# Tuning a minibinder against a DUF2624 family protein

A tyrosine at the end of a target helix was the landmark of this site: the starting binder gathered hydrophobic side chains around its ring and offered it a hydrogen bond. The target was a DUF2624 family protein from Bacillaceae, and the binder a three-helix design of 63 residues.

Target sequence: MSNFLKEMIQKKLSQLSADELLHYAGQYGFSLDAREAQQIVMYVKQNNVDPFSANGREKMLRELAKITDIQTAKKAQKLFNELIQSYGLSHLFE

Starting binder: MNARVFEALLFVIIEAMKEAERRVGEEDPELYREIRRARKAFIRLLFRLKGGSEEEKERFLRE

Predicted starting complex, target first:
Amino acid sequence: MSNFLKEMIQKKLSQLSADELLHYAGQYGFSLDAREAQQIVMYVKQNNVDPFSANGREKMLRELAKITDIQTAKKAQKLFNELIQSYGLSHLFE
Amino acid sequence: MNARVFEALLFVIIEAMKEAERRVGEEDPELYREIRRARKAFIRLLFRLKGGSEEEKERFLRE
Repeated sequence: MSNFLKEMIQKKLSQLSADELLHYAGQYGFSLDAREAQQIVMYVKQNNVDPFSANGREKMLRELAKITDIQTAKKAQKLFNELIQSYGLSHLFE
Repeated sequence: MNARVFEALLFVIIEAMKEAERRVGEEDPELYREIRRARKAFIRLLFRLKGGSEEEKERFLRE
């Protein structure tokens, strides 16, 4: 059950293309150009982005802190953890 | 990685959950509802980070 959802998300991330990302950005009202989309996809694939592991989340949040500030990264971590707990998703995440 | 990378990951996760809902369908209504509830939680998180109108958020939550 939880493995099914994790597998679907991991598959989506592994198959992500810049064109697909631009399509999603348009659907959600994001302003994203082709170079940004390519950079994001390369980052995700090259860094083995894994939001399901504690180590993967720590790396993602550490990079966010470098780009912005540590308080923004802590806020994002807190919101993500609250989401996991409030919806019973802990079994999907280390 | 900037905030846009994190937002991109969130809407990829949301889209994967929509696909999972379609594949589960009526065969497992409890799992369907659980996935749908999780997707809506990720939508709420996305709009807290990106901003946007309440109308835009509510449209995605109704889907």

That tyrosine was the target's Tyr28, flanked by Tyr24 and Phe30. Binder helix 1 ran past these rings along a largely hydrophobic surface, while helix 2 covered the target's C-terminal region. All structures and changes in binding described here were computed, not measured. Every edit was made in the binder, and each variant was compared with the reference, the best design up to that point.

## 1. Asn2Ala + Val5Ile

With Asn2Ala + Val5Ile, predicted binding was flat. In the binder's opening loop, Ala2 kept the contact with target Ile67 and added Glu63. Ile5, on helix 1, met target Ile40 and Tyr43 just as valine had, so its extra carbon found no new partner. The starting design remained the reference.

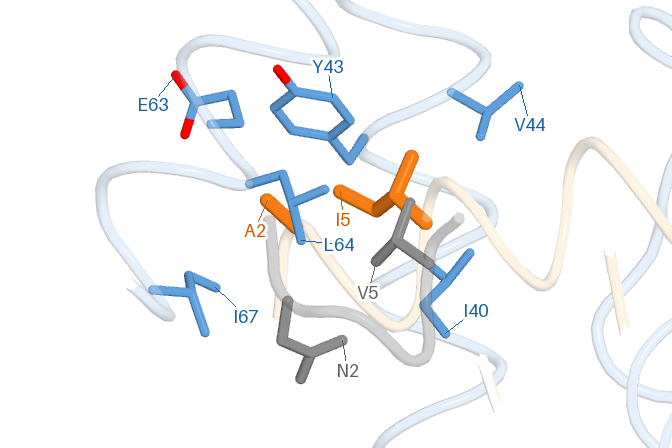
Val5Ile and Asn2Ala, with old side chains in gray, new ones in orange, and target residues including Ile40, Tyr43 and Ile67 in blue. These views use one predicted model apiece and draw its polar contacts as dashes; only those that persist from model to model count as bonds in the text.

## 2. Phe11Ile

Swapping in Phe11Ile was predicted to make a stronger binder. The phenylalanine on helix 1 had touched target Leu21, Tyr24, Ala25, Tyr28 and Phe30; isoleucine kept only the aromatic partners. Nearby, binder Arg4 gained target Phe30 and binder Ala8 gained target Ile40, suggesting that a smaller side chain let the helix settle more comfortably. This variant became the reference.

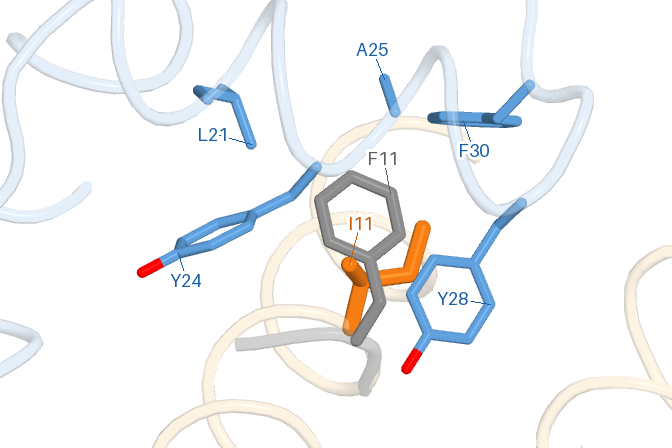
Phe11Ile among target Leu21, Tyr24, Ala25, Tyr28 and Phe30.

## 3. Met1Pro + Arg4Lys

Following Met1Pro + Arg4Lys, the modelled complex showed essentially unchanged binding. Proline gave up the methionine's contacts with target Tyr43, Glu63 and Ile67. Lys4 preserved the arginine's salt bridge to target Glu36 and its hydrogen bond to the Ser31 backbone, so either cation seemed able to serve. The pair was not kept.

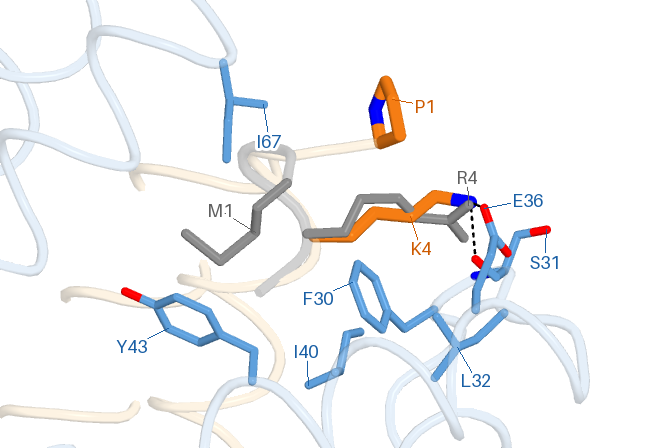
Arg4Lys and Met1Pro with target Ser31, Glu36, Tyr43 and Ile67.

## 4. Glu7Met + Ala8Val + Ile11Trp

Glu7Met + Ala8Val + Ile11Trp made the binder inferior to the reference in predicted binding. The original helix 1 residues had faced target Leu21, Ile40 and the aromatic cluster around Tyr28. Crowding by valine and tryptophan was plausible, but the variant could not be placed reliably on the target, and it was dropped.

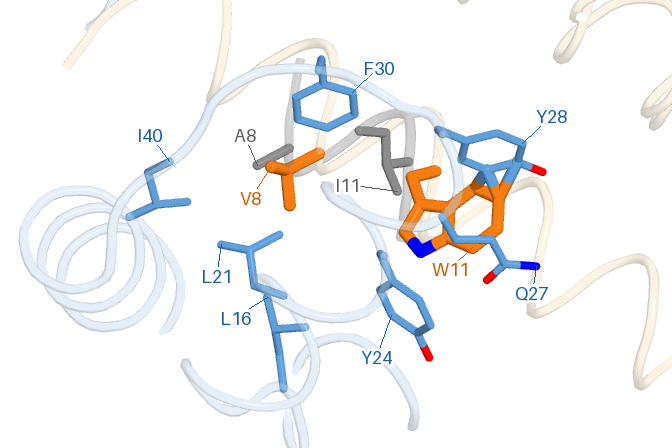
Ile11Trp and Ala8Val with target Leu21, Tyr24, Tyr28 and Phe30.

## 5. Ala41Trp

Ala41Trp was likely a wash. Alanine on helix 2 had rested against target Tyr87, whereas tryptophan found no consistent partner. A large ring generally pays only when it is buried, and this one apparently had no pocket to fill. The reference stood.

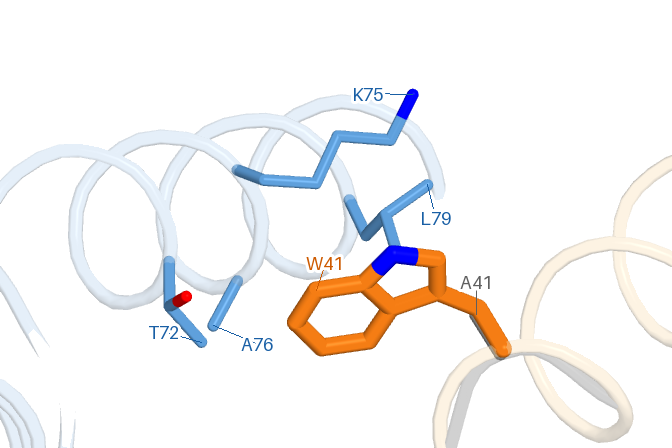
Ala41Trp near target Thr72, Lys75, Ala76 and Leu79, with the old binder superposed on the new pose.

## 6. Phe6Trp + Leu9Ile

The computed interface for Phe6Trp + Leu9Ile was about as good as the reference's. Phe6 had touched target Met60; tryptophan also reached Leu61 and Leu64 and hydrogen-bonded to the Met60 backbone. Binder Ile9 traded target Leu13 for Val44. The richer contacts brought no evident gain, and the pair was set aside.

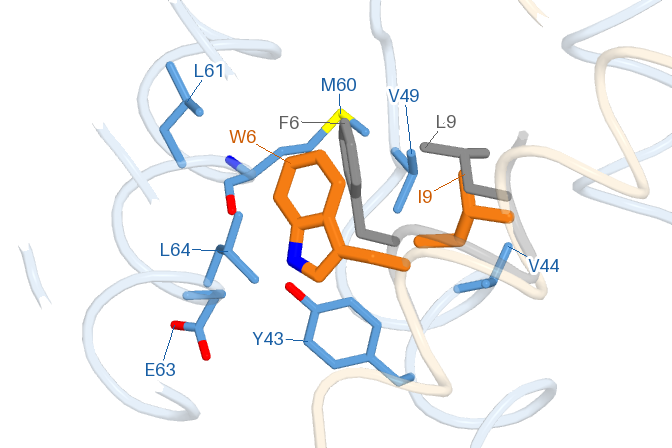
Leu9Ile and Phe6Trp with target Val44, Val49, Met60, Leu61 and Leu64.

## 7. Val12Ile + Ile14Met

For Val12Ile + Ile14Met, the prediction was level binding. Ile12 added target Leu21 to the valine's partners, and Met14 lay against target Tyr28, which isoleucine had only grazed. Losses elsewhere, including binder Val5 against target Ile40, may have offset this. Neither edit was retained.

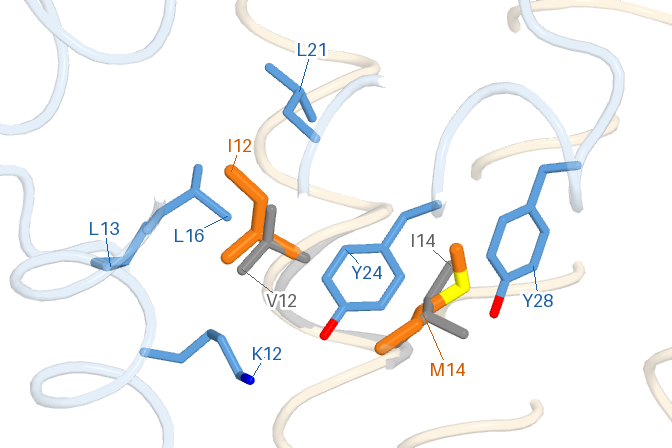
Val12Ile and Ile14Met with target Leu13, Leu16, Leu21 and Tyr28.

## 8. Asn2Ser + Ile11Pro

Introducing Asn2Ser + Ile11Pro was expected to leave an equally good binder. Ser2 moved from target Ile67 to Glu63 and Leu64. Pro11 held target Tyr24, Tyr28 and Phe30 and added Ala25. Proline usually strains a helix, but its compact nonpolar ring may have suited this spot well enough to compensate. The reference kept Asn2 and Ile11.

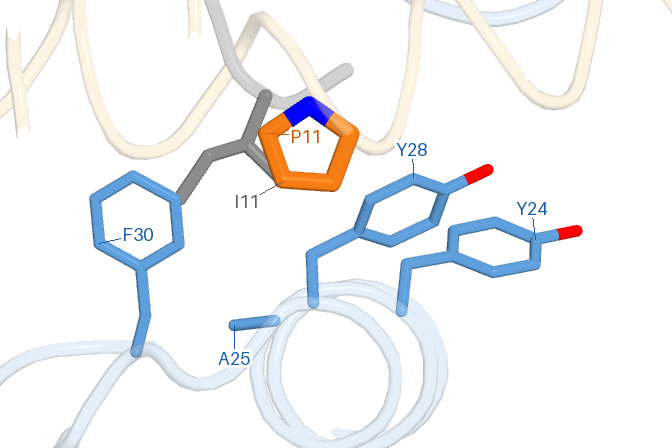
Ile11Pro with target Tyr24, Ala25, Tyr28 and Phe30.

## 9. Leu9Phe + Ile11Arg + Leu46Glu

After Leu9Phe + Ile11Arg + Leu46Glu, predicted binding was severely impaired. Binder Leu9 had sat among target Leu13, Val49 and Met60, while binder Ile11 and Leu46 both touched target Tyr28. No trustworthy arrangement emerged for the variant, which was discarded. Putting charges into hydrophobic contacts was a likely cost, though the bulkier phenylalanine could also have contributed.

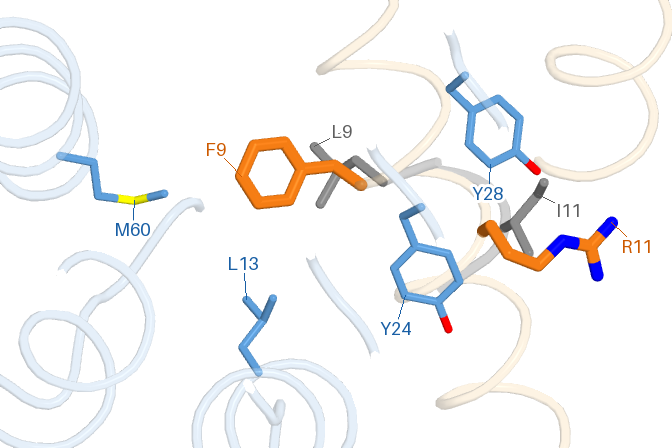
Leu9Phe and Ile11Arg with target Leu13, Tyr24, Tyr28 and Met60, the old binder overlaid on the new pose.

## 10. Arg4Lys + Phe60His

In modelled binding, Arg4Lys + Phe60His was superior to the reference. Lys4 again maintained the polar links to target Ser31 and Glu36. On helix 3, His60 stayed against target Tyr28 and added a hydrogen bond to the Gln27 backbone, which a phenyl ring cannot make. That bond was an attractive explanation, although histidine was never tried alone. Both edits were carried forward.

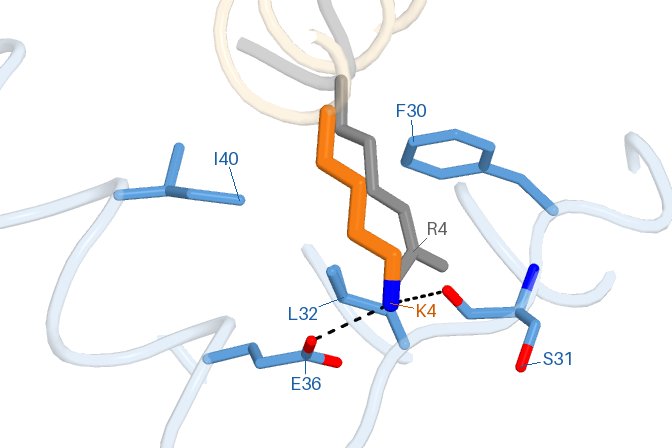
Arg4Lys with target Phe30, Ser31, Leu32 and Glu36.

## 11. Ala8Ser + Ala38Ile

Ala8Ser + Ala38Ile probably made little difference. Serine was small enough to occupy the alanine's place against target Leu21 and Ile40. On helix 2, Ile38 extended the contact with target Leu89 to Leu92, but the pair did not displace the reference.

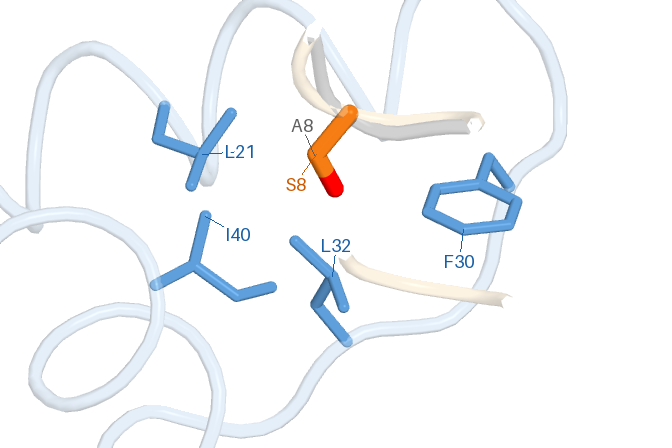
Ala8Ser with target Leu21, Phe30, Leu32 and Ile40.

## 12. Met1Ser + Ala8Ser + Leu45Tyr

The interface with Met1Ser + Ala8Ser + Leu45Tyr was computed to be better than the reference's. Ser1 let go of target Tyr43, Ser8 kept the alanine's partners, and Tyr45 on helix 2 held target Leu79 and Leu83 but lost Phe80, which binder Phe6 picked up. These contacts did not clearly explain the gain or single out an edit. All three entered the reference.

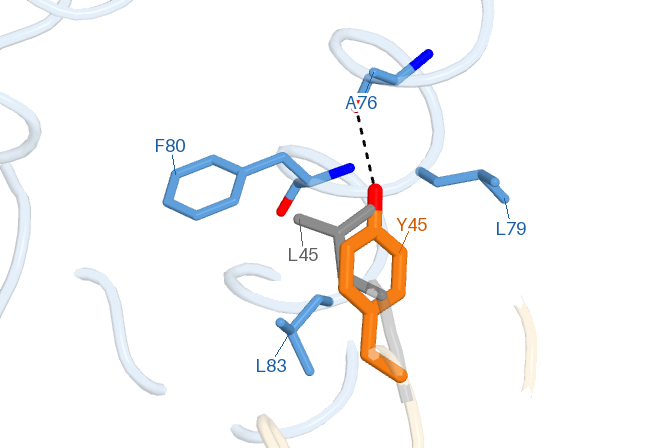
Leu45Tyr with target Ala76, Leu79, Phe80 and Leu83.

## 13. Ala20Leu + Phe47Leu

With Ala20Leu + Phe47Leu, predicted binding fell sharply. Ala20, late in helix 1, had fitted against target Phe4 and Met8; leucine met Leu5, Met8 and Ile9 instead, and binder Ile13, Met17 and Glu19 each lost a contact with that target helix. The larger side chain may have acted as a wedge. Leu47 also kept only a glancing touch on target Tyr28, so either edit could have been responsible. Both were dropped.

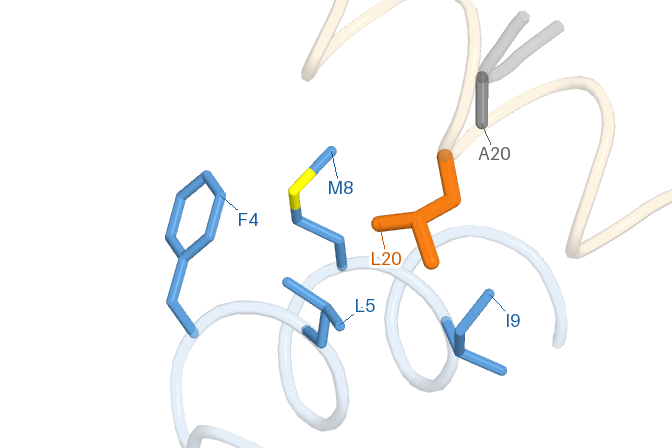
Ala20Leu with target Phe4, Leu5, Met8 and Ile9.

## 14. Ile11His + Arg23Leu

Swapping in Ile11His + Arg23Leu was predicted to leave a much weaker binder. His11 lost target Tyr24, and binder Glu15 lost its hydrogen bond to target Tyr28. Leu23 kept target Met8 while removing a positive charge near Lys11, which looked harmless. Suspicion therefore fell on the polar histidine in the aromatic cluster, without proof. The reference was unchanged.

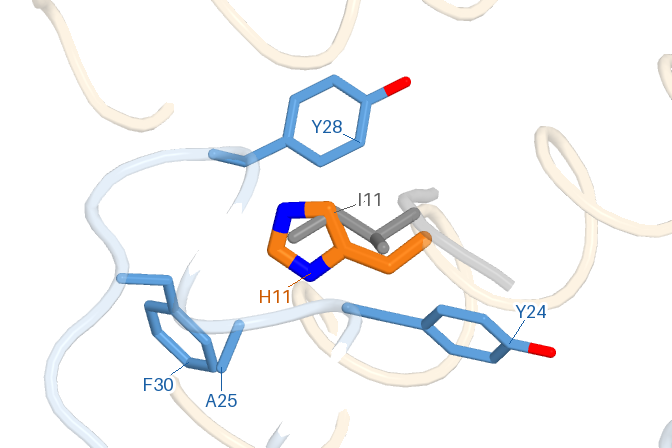
Ile11His with target Tyr24, Ala25, Tyr28 and Phe30.

## 15. Leu9Ile + Ala38Ile

Following Leu9Ile + Ala38Ile, the modelled complex showed improved binding. Binder position 9 shifted from target Leu13 and Met60 to Tyr43, Val44 and Val49, while binder Phe6 gained target Met60 and Leu61. Ile38 settled onto target Leu89 and Leu92, which alanine had scarcely reached. Each edit had appeared earlier in a neutral variant, so the benefit may have depended on their pairing or on the surrounding sequence. Both were adopted.

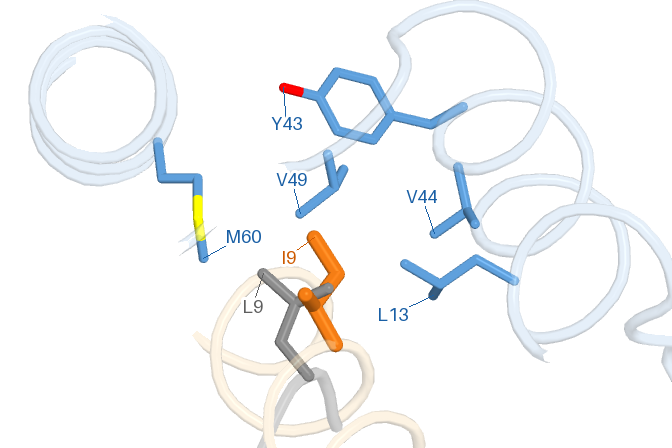
Leu9Ile with target Leu13, Tyr43, Val44, Val49 and Met60.

## 16. Glu7Ala + Met17Leu + Ile35Thr

Glu7Ala + Met17Leu + Ile35Thr put the binder below the reference in expected binding. Ala7 gained target Phe30, and Leu17 touched target Ile9 as methionine had. On helix 2, Thr35 kept target Leu5 but lost Phe4. A smaller, polar residue may have covered that hydrophobic patch poorly, though its effect was not isolated. None was kept.

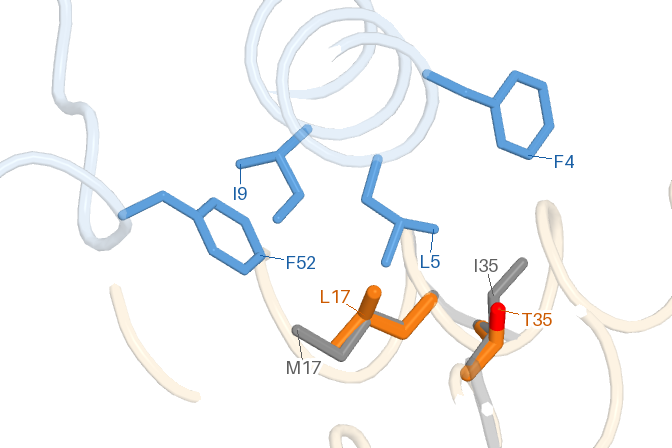
Met17Leu and Ile35Thr with target Phe4, Leu5, Ile9 and Phe52.

## 17. Leu49Lys

Leu49Lys was likely a major setback. Leucine near the end of helix 2 had rested on target Ala76, and lysine made no lasting contact. Distant packing also slipped, including binder Phe6 against target Leu61 and binder Ile9 against target Val49. The leucine may thus have helped seat the binder as a whole, and it stayed.

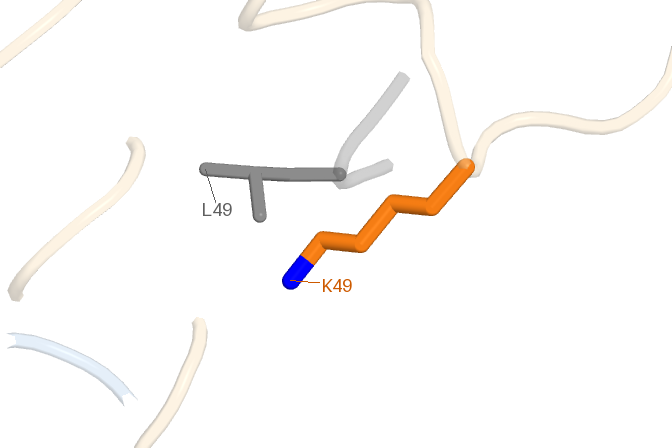
Leu49Lys, with the old binder superposed on the new pose and no target residue near enough to draw.

## 18. Asn2Ala + Met17Leu

The predicted interface for Asn2Ala + Met17Leu was worse than the reference's. Ala2 still touched target Ile67, and Leu17 kept target Ile9 and added Leu5, so the local contacts offered no explanation. Asn2Ala had been part of a neutral variant, whereas both variants carrying Met17Leu lost ground, hinting that flexible methionine fitted better than branched leucine. The pair was rejected.

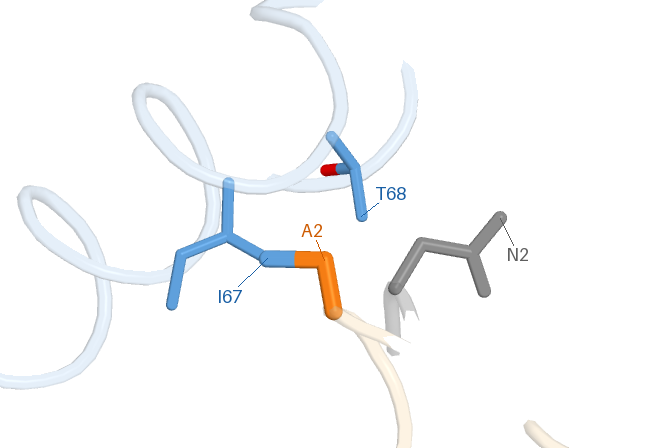
Asn2Ala with target Ile67 and Thr68.

## 19. Arg23Phe

For Arg23Phe, computed binding held steady. Arginine had lain on target Met8, close to the like charge of Lys11; phenylalanine touched target Phe4 instead. Any electrostatic relief may have been cancelled as binder Glu19 left target Met8 and approached the like-charged Glu20. The reference kept its arginine.

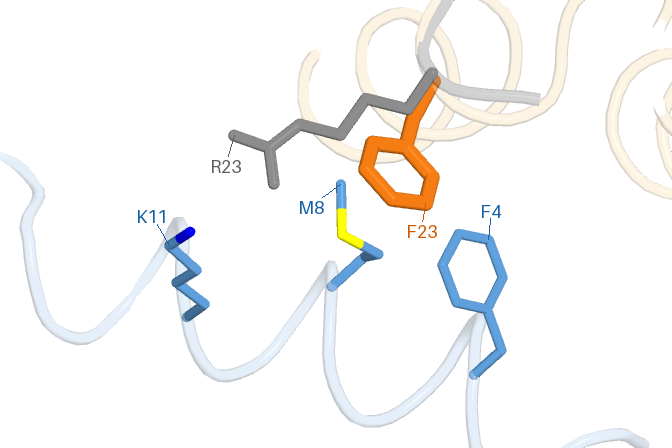
Arg23Phe with target Phe4, Met8 and Lys11.

## The best design and what the target wanted

The best design was variant 15, carrying Met1Ser + Arg4Lys + Ala8Ser + Leu9Ile + Phe11Ile + Ala38Ile + Leu45Tyr + Phe60His. It was predicted to bind far better than the start, with a confidently modelled interface.

Final binder: SNAKVFESILIVIIEAMKEAERRVGEEDPELYREIRRIRKAFIRYLFRLKGGSEEEKERHLRE

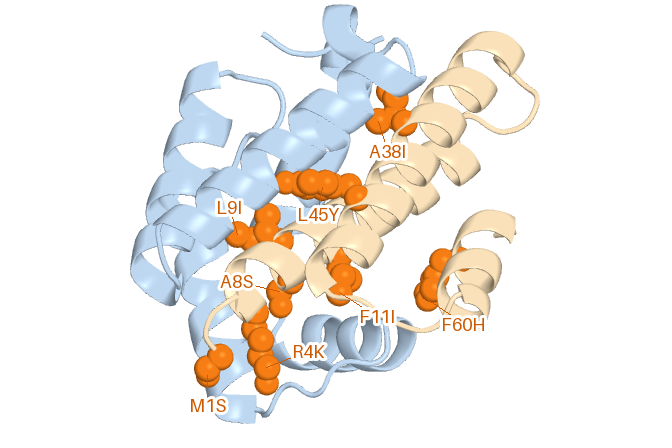
The whole final complex, with the target in pale blue, the binder in pale orange, and side chains that differ from the start as orange spheres.

At the target's Tyr24, Tyr28 and Phe30, the predictions favored a compact nonpolar residue at binder position 11, where isoleucine was the only gain traced to a single edit. Polar groups ringed that contact: binder Glu15 hydrogen-bonded to target Tyr28, binder His60 to the backbone of target Gln27, and a cation at position 4 paired with target Glu36.

Elsewhere the favored design relied mostly on hydrophobic side chains of fitting size. Helix 1 offered an aromatic ring at position 6 to target Met60, a small residue at 8 to Leu21 and Ile40, and isoleucine at 9 to Val44 and Val49. Binder Met17, Ala20 and Ile35 covered the target's N-terminal helix. On helix 2, Ile38 met target Leu89 and Leu92, while Tyr45 and Leu49 converged on target Ala76, the tyrosine hydrogen-bonding to its backbone.

The clearest thing to avoid was lysine in place of binder Leu49. With less certainty, because the edits came in groups, the predictions also disfavored bulky or polar residues at 11, leucine at 17 or 20, and polar replacements at 35 and 46. Extra contacts alone were often neutral; the predictions favored side chains that fitted their own patch while leaving the rest of the binder well seated.